# Tuning a small helical binder against a bacterial decarboxylase

A loop proline, flanked by a histidine and a glutamine, is the landmark of this binding site. It belongs to our target, 2-oxo-4-hydroxy-4-carboxy-5-ureidoimidazoline decarboxylase from Pseudoalteromonas, which meets a 77-residue minibinder with a mix of loops and helices. All structures and outcomes here are computed, so experiments might tell a different story.

Target sequence: MSSLKINNLNAAQAHQALEHCCAAPNWVSGMLNIMPFESKEHLYQSAQSVWDSLIESDYLAAFEGHPQIGDLSTLSKKYAATAQKAGHEQSGMSKANEAVLTKMIALNKEYLSTFGFIFIVCATGKTAEQMLKLIEQRIHNPRSTELNIAAGEQAKITTIRLESLL

Starting binder: MTKEERQKKADELMEEAKKEAKRLRSLRFGGKITREQFYDKLEELAVKYLVLISGAFKDPNAIPALILEVYYAVWNL

Predicted complex (target, then binder):
């Protein structure tokens, strides 16, 4: 059919490769049912078509495949401790840059409390300031609107990851 | 090192971190490590590369943004 890497995998290998792209079980099974893919274009179109056919519980299952954002505070503390032992001094941090990190941590906790799912963003090509601006805007959305936006961001992440299957 | 050389080294280290995060994700989806082990290993990876990049970068004002960018880079693998 085509020379796509995914088409040459056995069922267990293909399942693992697809889960790497998107953790939603019904997305993975939907993609397995379409295999073999006829082309790169067919792979990408199938990925979007299966995703669009899913329901809220499937989208939430996909979001659970991402790390918890609340660990930023823990990461910051572990970095500071590790850097100090390596002889690095932590003087000179600007208050503005510390405020960005602190505000992002607080907004991610508030976002999770508000919507019941973590903040999903395709971060490729975005700065920390751009990501902060996005969560500041999105936290005010109605939940149904925000779920659709998060699903769109997950689809972008899935699309980036699909490159490894070619 | 010049500022440009420091930035190039930081970019190389960020790419190394992303490659390692992809390996950890593959282990998690392959069932070789648990979800909890995966998150613990990602955190260790992030701390390691934050220390390495901050050492090469030598600009303490960049550290909060770097923490966010390393964390979110792991998010999107």
């Amino acid at each position: 059919m085509s020379s796509l890497k995914i088409n040459n995998l056995n069922a267990a290998q293909a399942h693992q490769a697809l889960e790497h792209c998107c953790a939603a079980p019904n997305w993975v099974s939907g993609m397995l049912n379409i295999m073999p893919f006829e082309s790169k274009e067919h792979l990408y179109q199938s990925a979007q078509s299966v995703w669009d056919s899913l329901i809220e519980s499937d989208y939430l299952a996909a979001f659970e495949g991402h790390p918890q954002i609340g660990d930023l505070s823990t990461l910051s503390k572990k970095y500071a401790a590790t850097a100090q032992k390596a002889g690095h001094e932590q003087s000179g941090m600007s208050k503005a840059n510390e405020a960005v990190l602190t505000k992002m941590i607080a907004l991610n906790k508030e976002y999770l409390s508000t919507f019941g799912f973590i903040f999903i963003v395709c971060a490729t090509g975005k700065t920390a300031e751009q990501m902060l601006k996005l969560i500041e805007q999105r936290i005010h959305n109605p939940r149904s609107t925000e779920l659709n936006i998060a699903a769109g961001e997950q689809a972008k992440i899935t699309t980036i990851r699909l490159e490894s299957l070619l | 090192m010049t500022k440009e050389e420091r930035q190039k080294k930081a970019d190389e280290l960020m790419e190394e971190a992303k490659k390692e995060a992809k390996r950890l994700r593959s282990l998690r989806f392959g069932g070789k490590i648990t979800r909890e082990q995966f998150y613990d290993k990602l955190e260790e990876l992030a701390v390691k590369y934050l220390v390495l990049i901050s050492g090469a970068f030598k600009d303490p004002n960049a550290i909060p943004a770097l923490i966010l960018e390393v964390y979110y880079a792991v998010w999107n693998l």

Each round mutates the best design so far and is compared with it. Mutated positions always belong to the binder.

## Round 1: Positions 43 and 54

Problem: Binder E43 forms a salt bridge with target K78, and S54 hydrogen-bonds to target Y79. With E to H at position 43 and S to H at position 54, would the binder hold on more firmly?

Solution: No, the predicted hold is about the same, and neither mutation stays. H43 rests against target L75, while H54 bonds to target Y79 and H88. The new contacts may offset the lost ones.

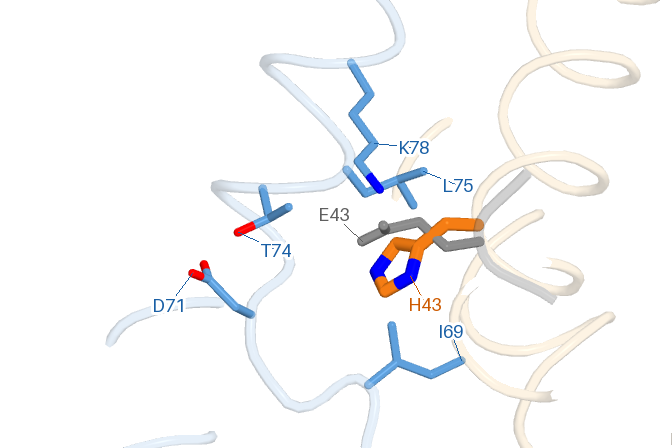
E to H at position 43 near target L75 and K78, with the old side chain gray, the new one orange and target residues blue. In every panel, a dashed line is a polar contact in that particular model; the text follows the consensus of the predictions, so the two can differ.

## Round 2: Position 39

Problem: In the second helix, Y39 touches the target's landmark P67 and hydrogen-bonds to its H66 backbone. Is Y to E at position 39 worth pursuing?

Solution: Yes, it is predicted to bind better, and it carries forward. E39 lies against target P67 and Q68 and bonds to the Q68 backbone, while binder R35 trades its salt bridge with target E64 for a bond to the H66 backbone. Glutamate, a good hydrogen-bond acceptor, probably suits this loop's exposed backbone.

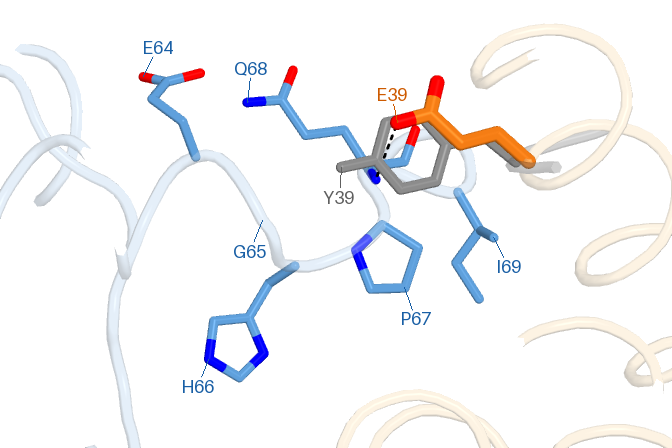
Y to E at position 39 beside target H66, P67 and Q68.

## Round 3: Position 51

Problem: Farther along that helix, V51 meets target Y79, T82 and A83. Tighter or looser binding after V to I at position 51?

Solution: Neither, really, in the prediction, so valine stays. Isoleucine touches the same residues, suggesting its extra carbon adds little.

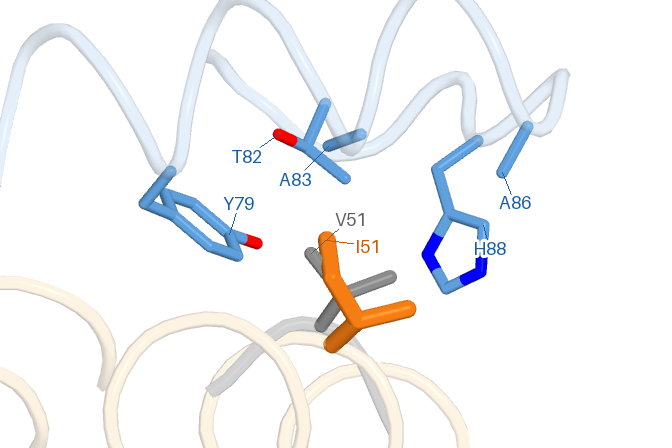
V to I at position 51 beside target Y79, T82 and A83.

## Round 4: Positions 29 and 43

Problem: In the first helix, F29 covers target E19, H20 and A23; in the second, E43 pairs with target K78. Do F to R at position 29 and E to K at position 43 compromise binding?

Solution: Yes, predicted binding is far worse, and both are dropped. The variant cannot be placed reliably, so its contacts are unknown. Lost aromatic packing and repulsion from target K78 are both plausible causes.

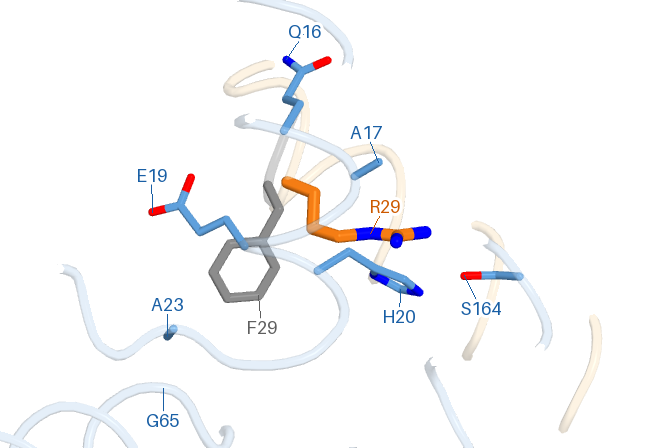
F to R at position 29, laid onto the earlier design's pose near target E19, H20 and A23.

## Round 5: Positions 60 and 68

Problem: In the third helix, P60 grazes target S91, while L68 nestles among target L72, L101, M104 and A128. Will the target be bound less tightly after P to H at position 60 and L to N at position 68?

Solution: Yes, less tightly in the model, so neither stays. H60 only brushes target Q90, and N68 loses target L72 and L101. A polar amide in a greasy pocket is the likelier culprit, though the mutations are not tested separately.

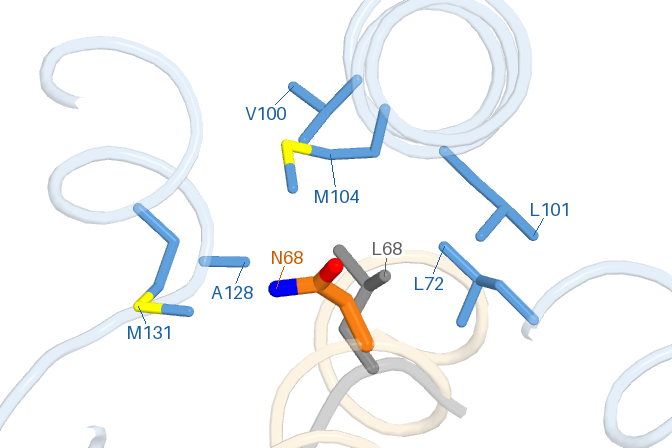
L to N at position 68 among target L72, L101 and M104.

## Round 6: Position 76

Problem: At the end of the third helix, N76 hydrogen-bonds to the backbone of target V121. Does N to Q at position 76 help or hurt?

Solution: It helps predicted binding and is kept. Q76 contacts target C122 and I157, bonds to target T124 and the A123 backbone, and uses its own backbone to engage target R161. The extra methylene apparently brings the amide within reach of better partners.

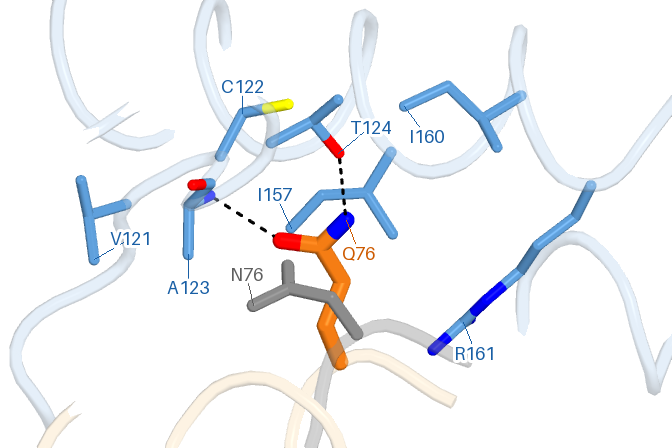
N to Q at position 76 near target C122, A123, T124 and I157.

## Round 7: Positions 46 and 76

Problem: A46 touches target L75, and Q76 holds its network around target T124. With A to M at position 46 and Q to N at position 76, would the binder grip more firmly?

Solution: No, the computed grip is weaker, and both are discarded. M46 adds contact with target I69, but N76 merely skims its neighbours. Given round 6, losing glutamine probably explains the drop; methionine's own effect is unknown.

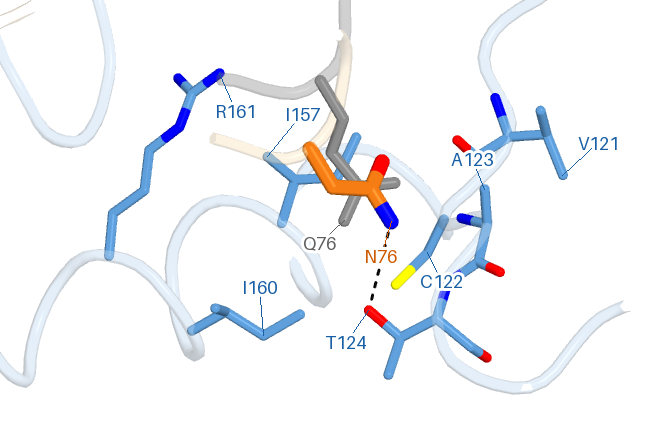
Q to N at position 76 near target A123, T124 and R161.

## Round 8: Positions 39 and 50

Problem: E39 bonds to the target's Q68 backbone, and L50 sits against target L75 and Y79. Is a variant with E to Y at position 39 and L to W at position 50 worth pursuing?

Solution: No, it is predicted to bind worse and is set aside. Y39 keeps only target P67, W50 exchanges target L75 for M93, and the binder shifts. The lost hydrogen bond and tryptophan's bulk may both contribute.

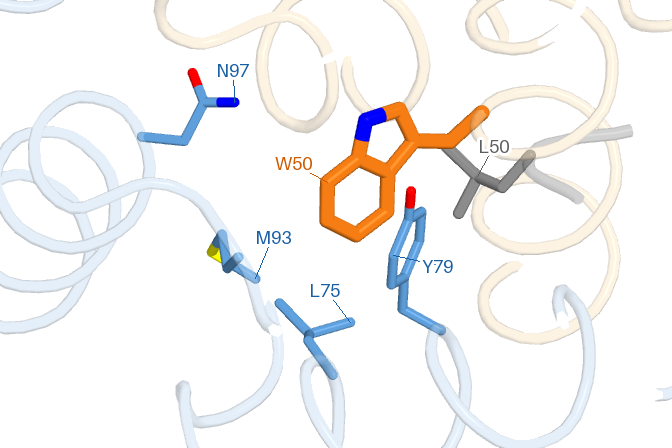
L to W at position 50 near target L75, Y79 and M93.

## Round 9: Position 39

Problem: E39 lies along target P67 and Q68. Tighter or looser binding after E to W at position 39?

Solution: Looser, the model predicts, so glutamate remains. W39 touches target P67 but loses the Q68 bond, and binder R35 loses its bond to target H66. A larger ring seems a poor substitute for these polar links.

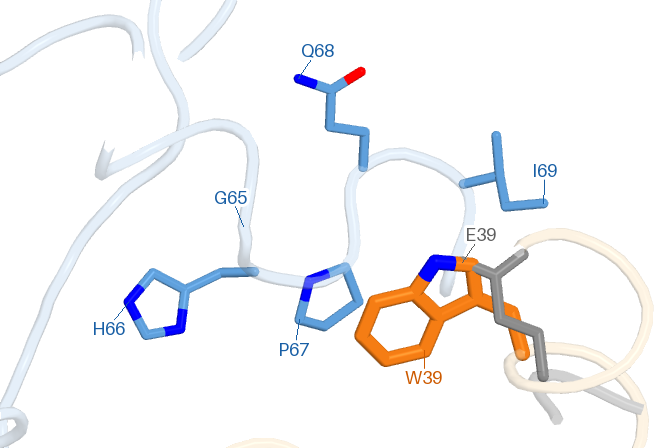
E to W at position 39 beside target H66, P67 and Q68.

## Round 10: Positions 29 and 64

Problem: F29 leans on target E19 and H20, while P64 fits against target M93, N97, E98 and L101. Do F to H at position 29 and P to Y at position 64 compromise binding?

Solution: Yes, severely in the prediction, and neither is kept. No trustworthy arrangement emerges to explain why. Tyrosine may overcrowd proline's niche, or histidine may replace phenylalanine poorly.

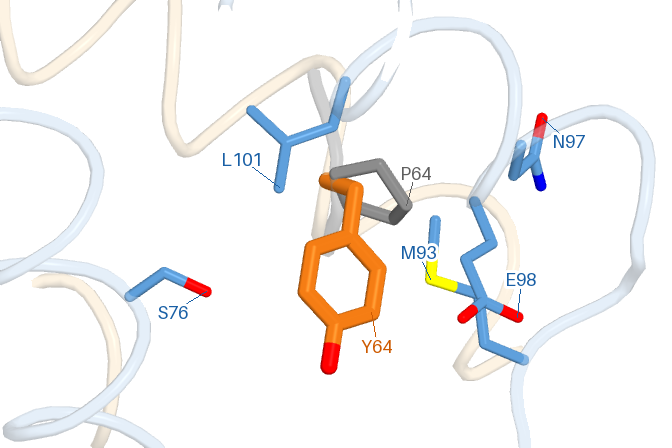
P to Y at position 64 near target M93, N97 and L101.

## Round 11: Position 77

Problem: L77, the binder's terminal residue, makes no lasting contact with the target. Does L to A at position 77 help or hurt?

Solution: It helps predicted binding greatly and carries forward. A77 only grazes target R161. Elsewhere, binder S26 gains a bond to target H20, and binder E69 meets target A128. These modest changes do not explain so large a gain.

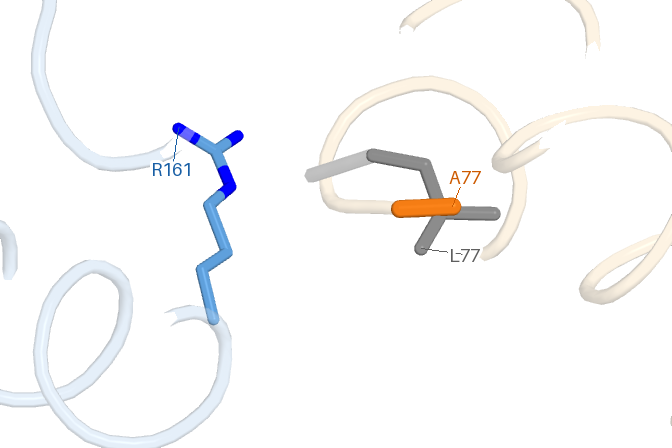
L to A at position 77 beside target R161.

## Round 12: Position 38

Problem: In the second helix, F38 rests on target P67. Will the target be bound less tightly after F to W at position 38?

Solution: No, about equally tightly by prediction, so phenylalanine stays. W38 also reaches target H66, suggesting there is room for a larger ring but little reward.

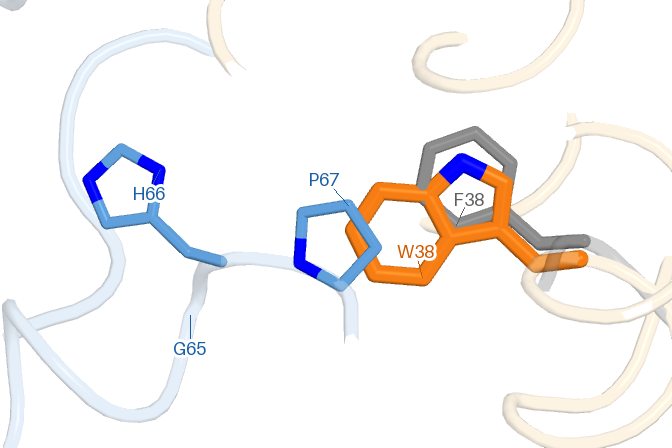
F to W at position 38 beside target G65, H66 and P67.

## Round 13: Position 39

Problem: E39 contacts target P67 and bonds to the Q68 backbone. With E to A at position 39, would the binder hold on more firmly?

Solution: No, less firmly in the model, and the mutation is dropped. A39 hardly reaches the loop, and binder R35 again loses its bond to target H66. Since both small and bulky replacements fall short, glutamate's advantage probably combines reach with hydrogen bonding.

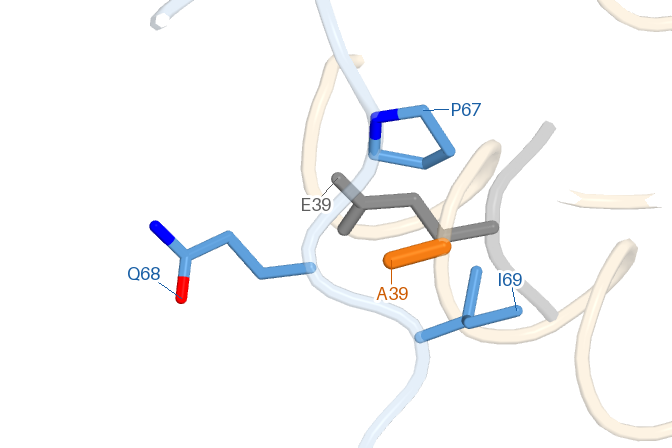
E to A at position 39 near target P67, Q68 and I69.

## Round 14: Positions 57 and 68

Problem: F57 has no consistent target partner, while L68 sits among target L72, V100, L101, M104 and A128. Are F to L at position 57 and L to I at position 68 worth pursuing?

Solution: Yes, predicted binding improves, and both are kept. L57 still lacks a partner and I68 keeps the same neighbours, but binder P64, I67 and E69 gain contacts with target L101, L75 and T127, respectively. The third helix may settle more snugly, though neither mutation can take sole credit.

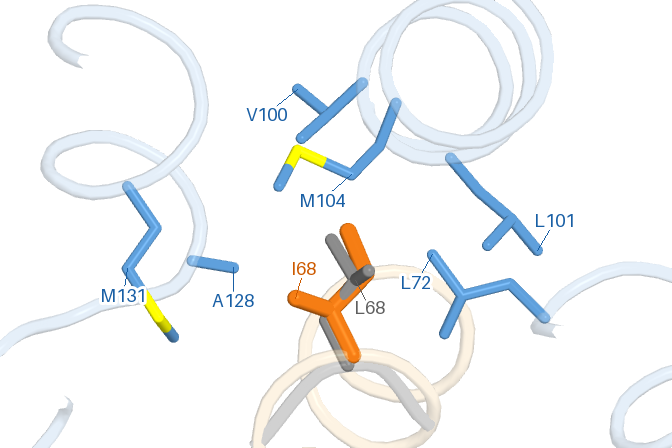
L to I at position 68 among target L72, V100, L101 and M104.

## Round 15: Position 76

Problem: Q76 touches target C122 and I157 and bonds to target A123, T124 and R161. Tighter or looser binding after Q to K at position 76?

Solution: Looser, as computed, so glutamine stays. K76 leaves those partners and bonds to target H66 and P67 instead. Lysine's longer, charged side chain cannot accept hydrogen bonds, which may make it a poor fit for glutamine's niche.

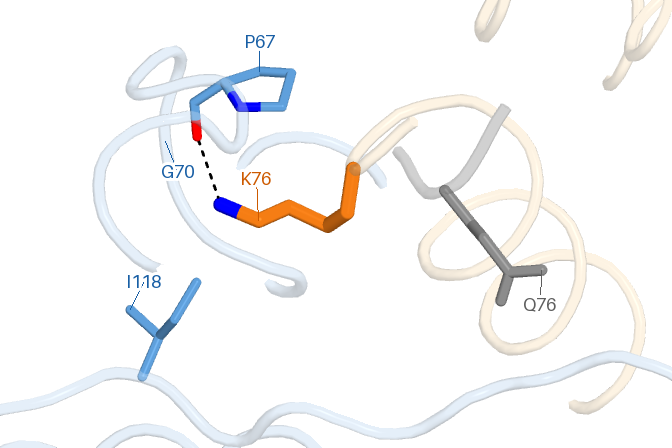
Q to K at position 76 near target P67, G70 and I118, with the old binder laid onto the new pose.

## Round 16: Positions 54 and 65

Problem: S54 bonds to target Y79, and A65 just brushes target A128. Do S to Y at position 54 and A to L at position 65 compromise binding?

Solution: No, predicted binding roughly matches the best design so far, which remains unchanged. Y54 trades target Y79 for H88 and the E89 backbone, while L65 reaches target N97, V100, A128 and E129. Gains and losses may cancel.

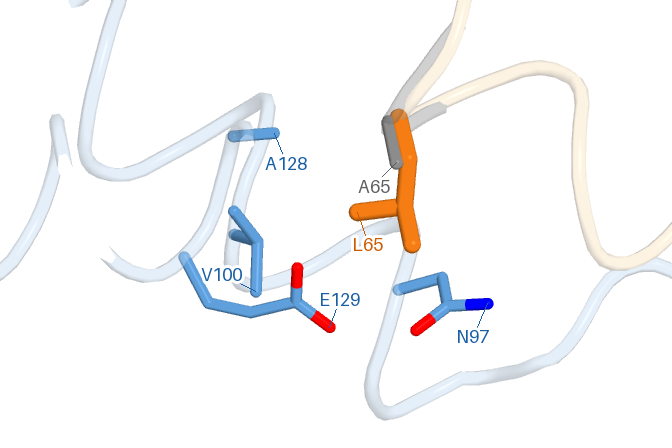
A to L at position 65 near target N97, V100, A128 and E129.

## What this target wants

The overall best design comes from round 14 and is predicted to bind far better than the start. It carries Y to E at position 39, F to L at 57, L to I at 68, N to Q at 76 and L to A at 77.

Final binder: MTKEERQKKADELMEEAKKEAKRLRSLRFGGKITREQFEDKLEELAVKYLVLISGALKDPNAIPALIIEVYYAVWQA

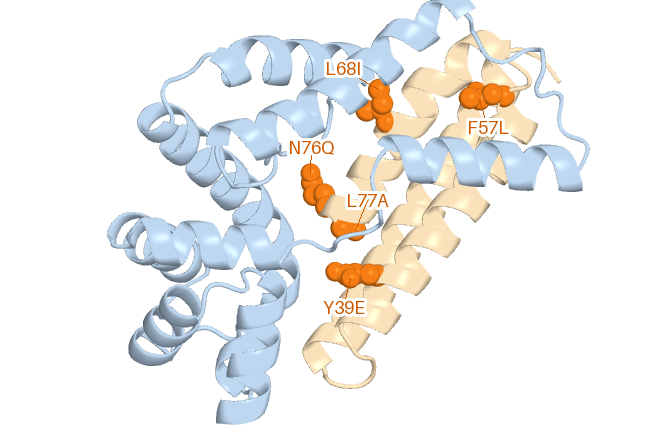
The final complex, with the target pale blue, the binder pale orange and side chains that differ from the start as orange spheres.

The predictions favor a largely hydrophobic face on the binder's second and third helices. Binder L50, P64, I67 and I68 cover the patch around target L75, Y79 and L101. Binder Y71, Y72 and W75 add aromatic packing, although no round tests them.

Around that face, the predictions favor well-placed polar groups: glutamate at 39 for the target's Q68 backbone, and glutamine at 76 for target A123 and T124. They also strongly prefer alanine to leucine at 77, for unclear reasons. Extra bulk at 38, 51, 54 or 65 brings no evident benefit.

The modelled results argue against aromatics or alanine at 39, and asparagine or lysine at 76. More tentatively, because the evidence comes from paired mutations, they discourage replacing F29, reversing the charge at 43, putting large rings at 50 or 64, and making position 68 polar.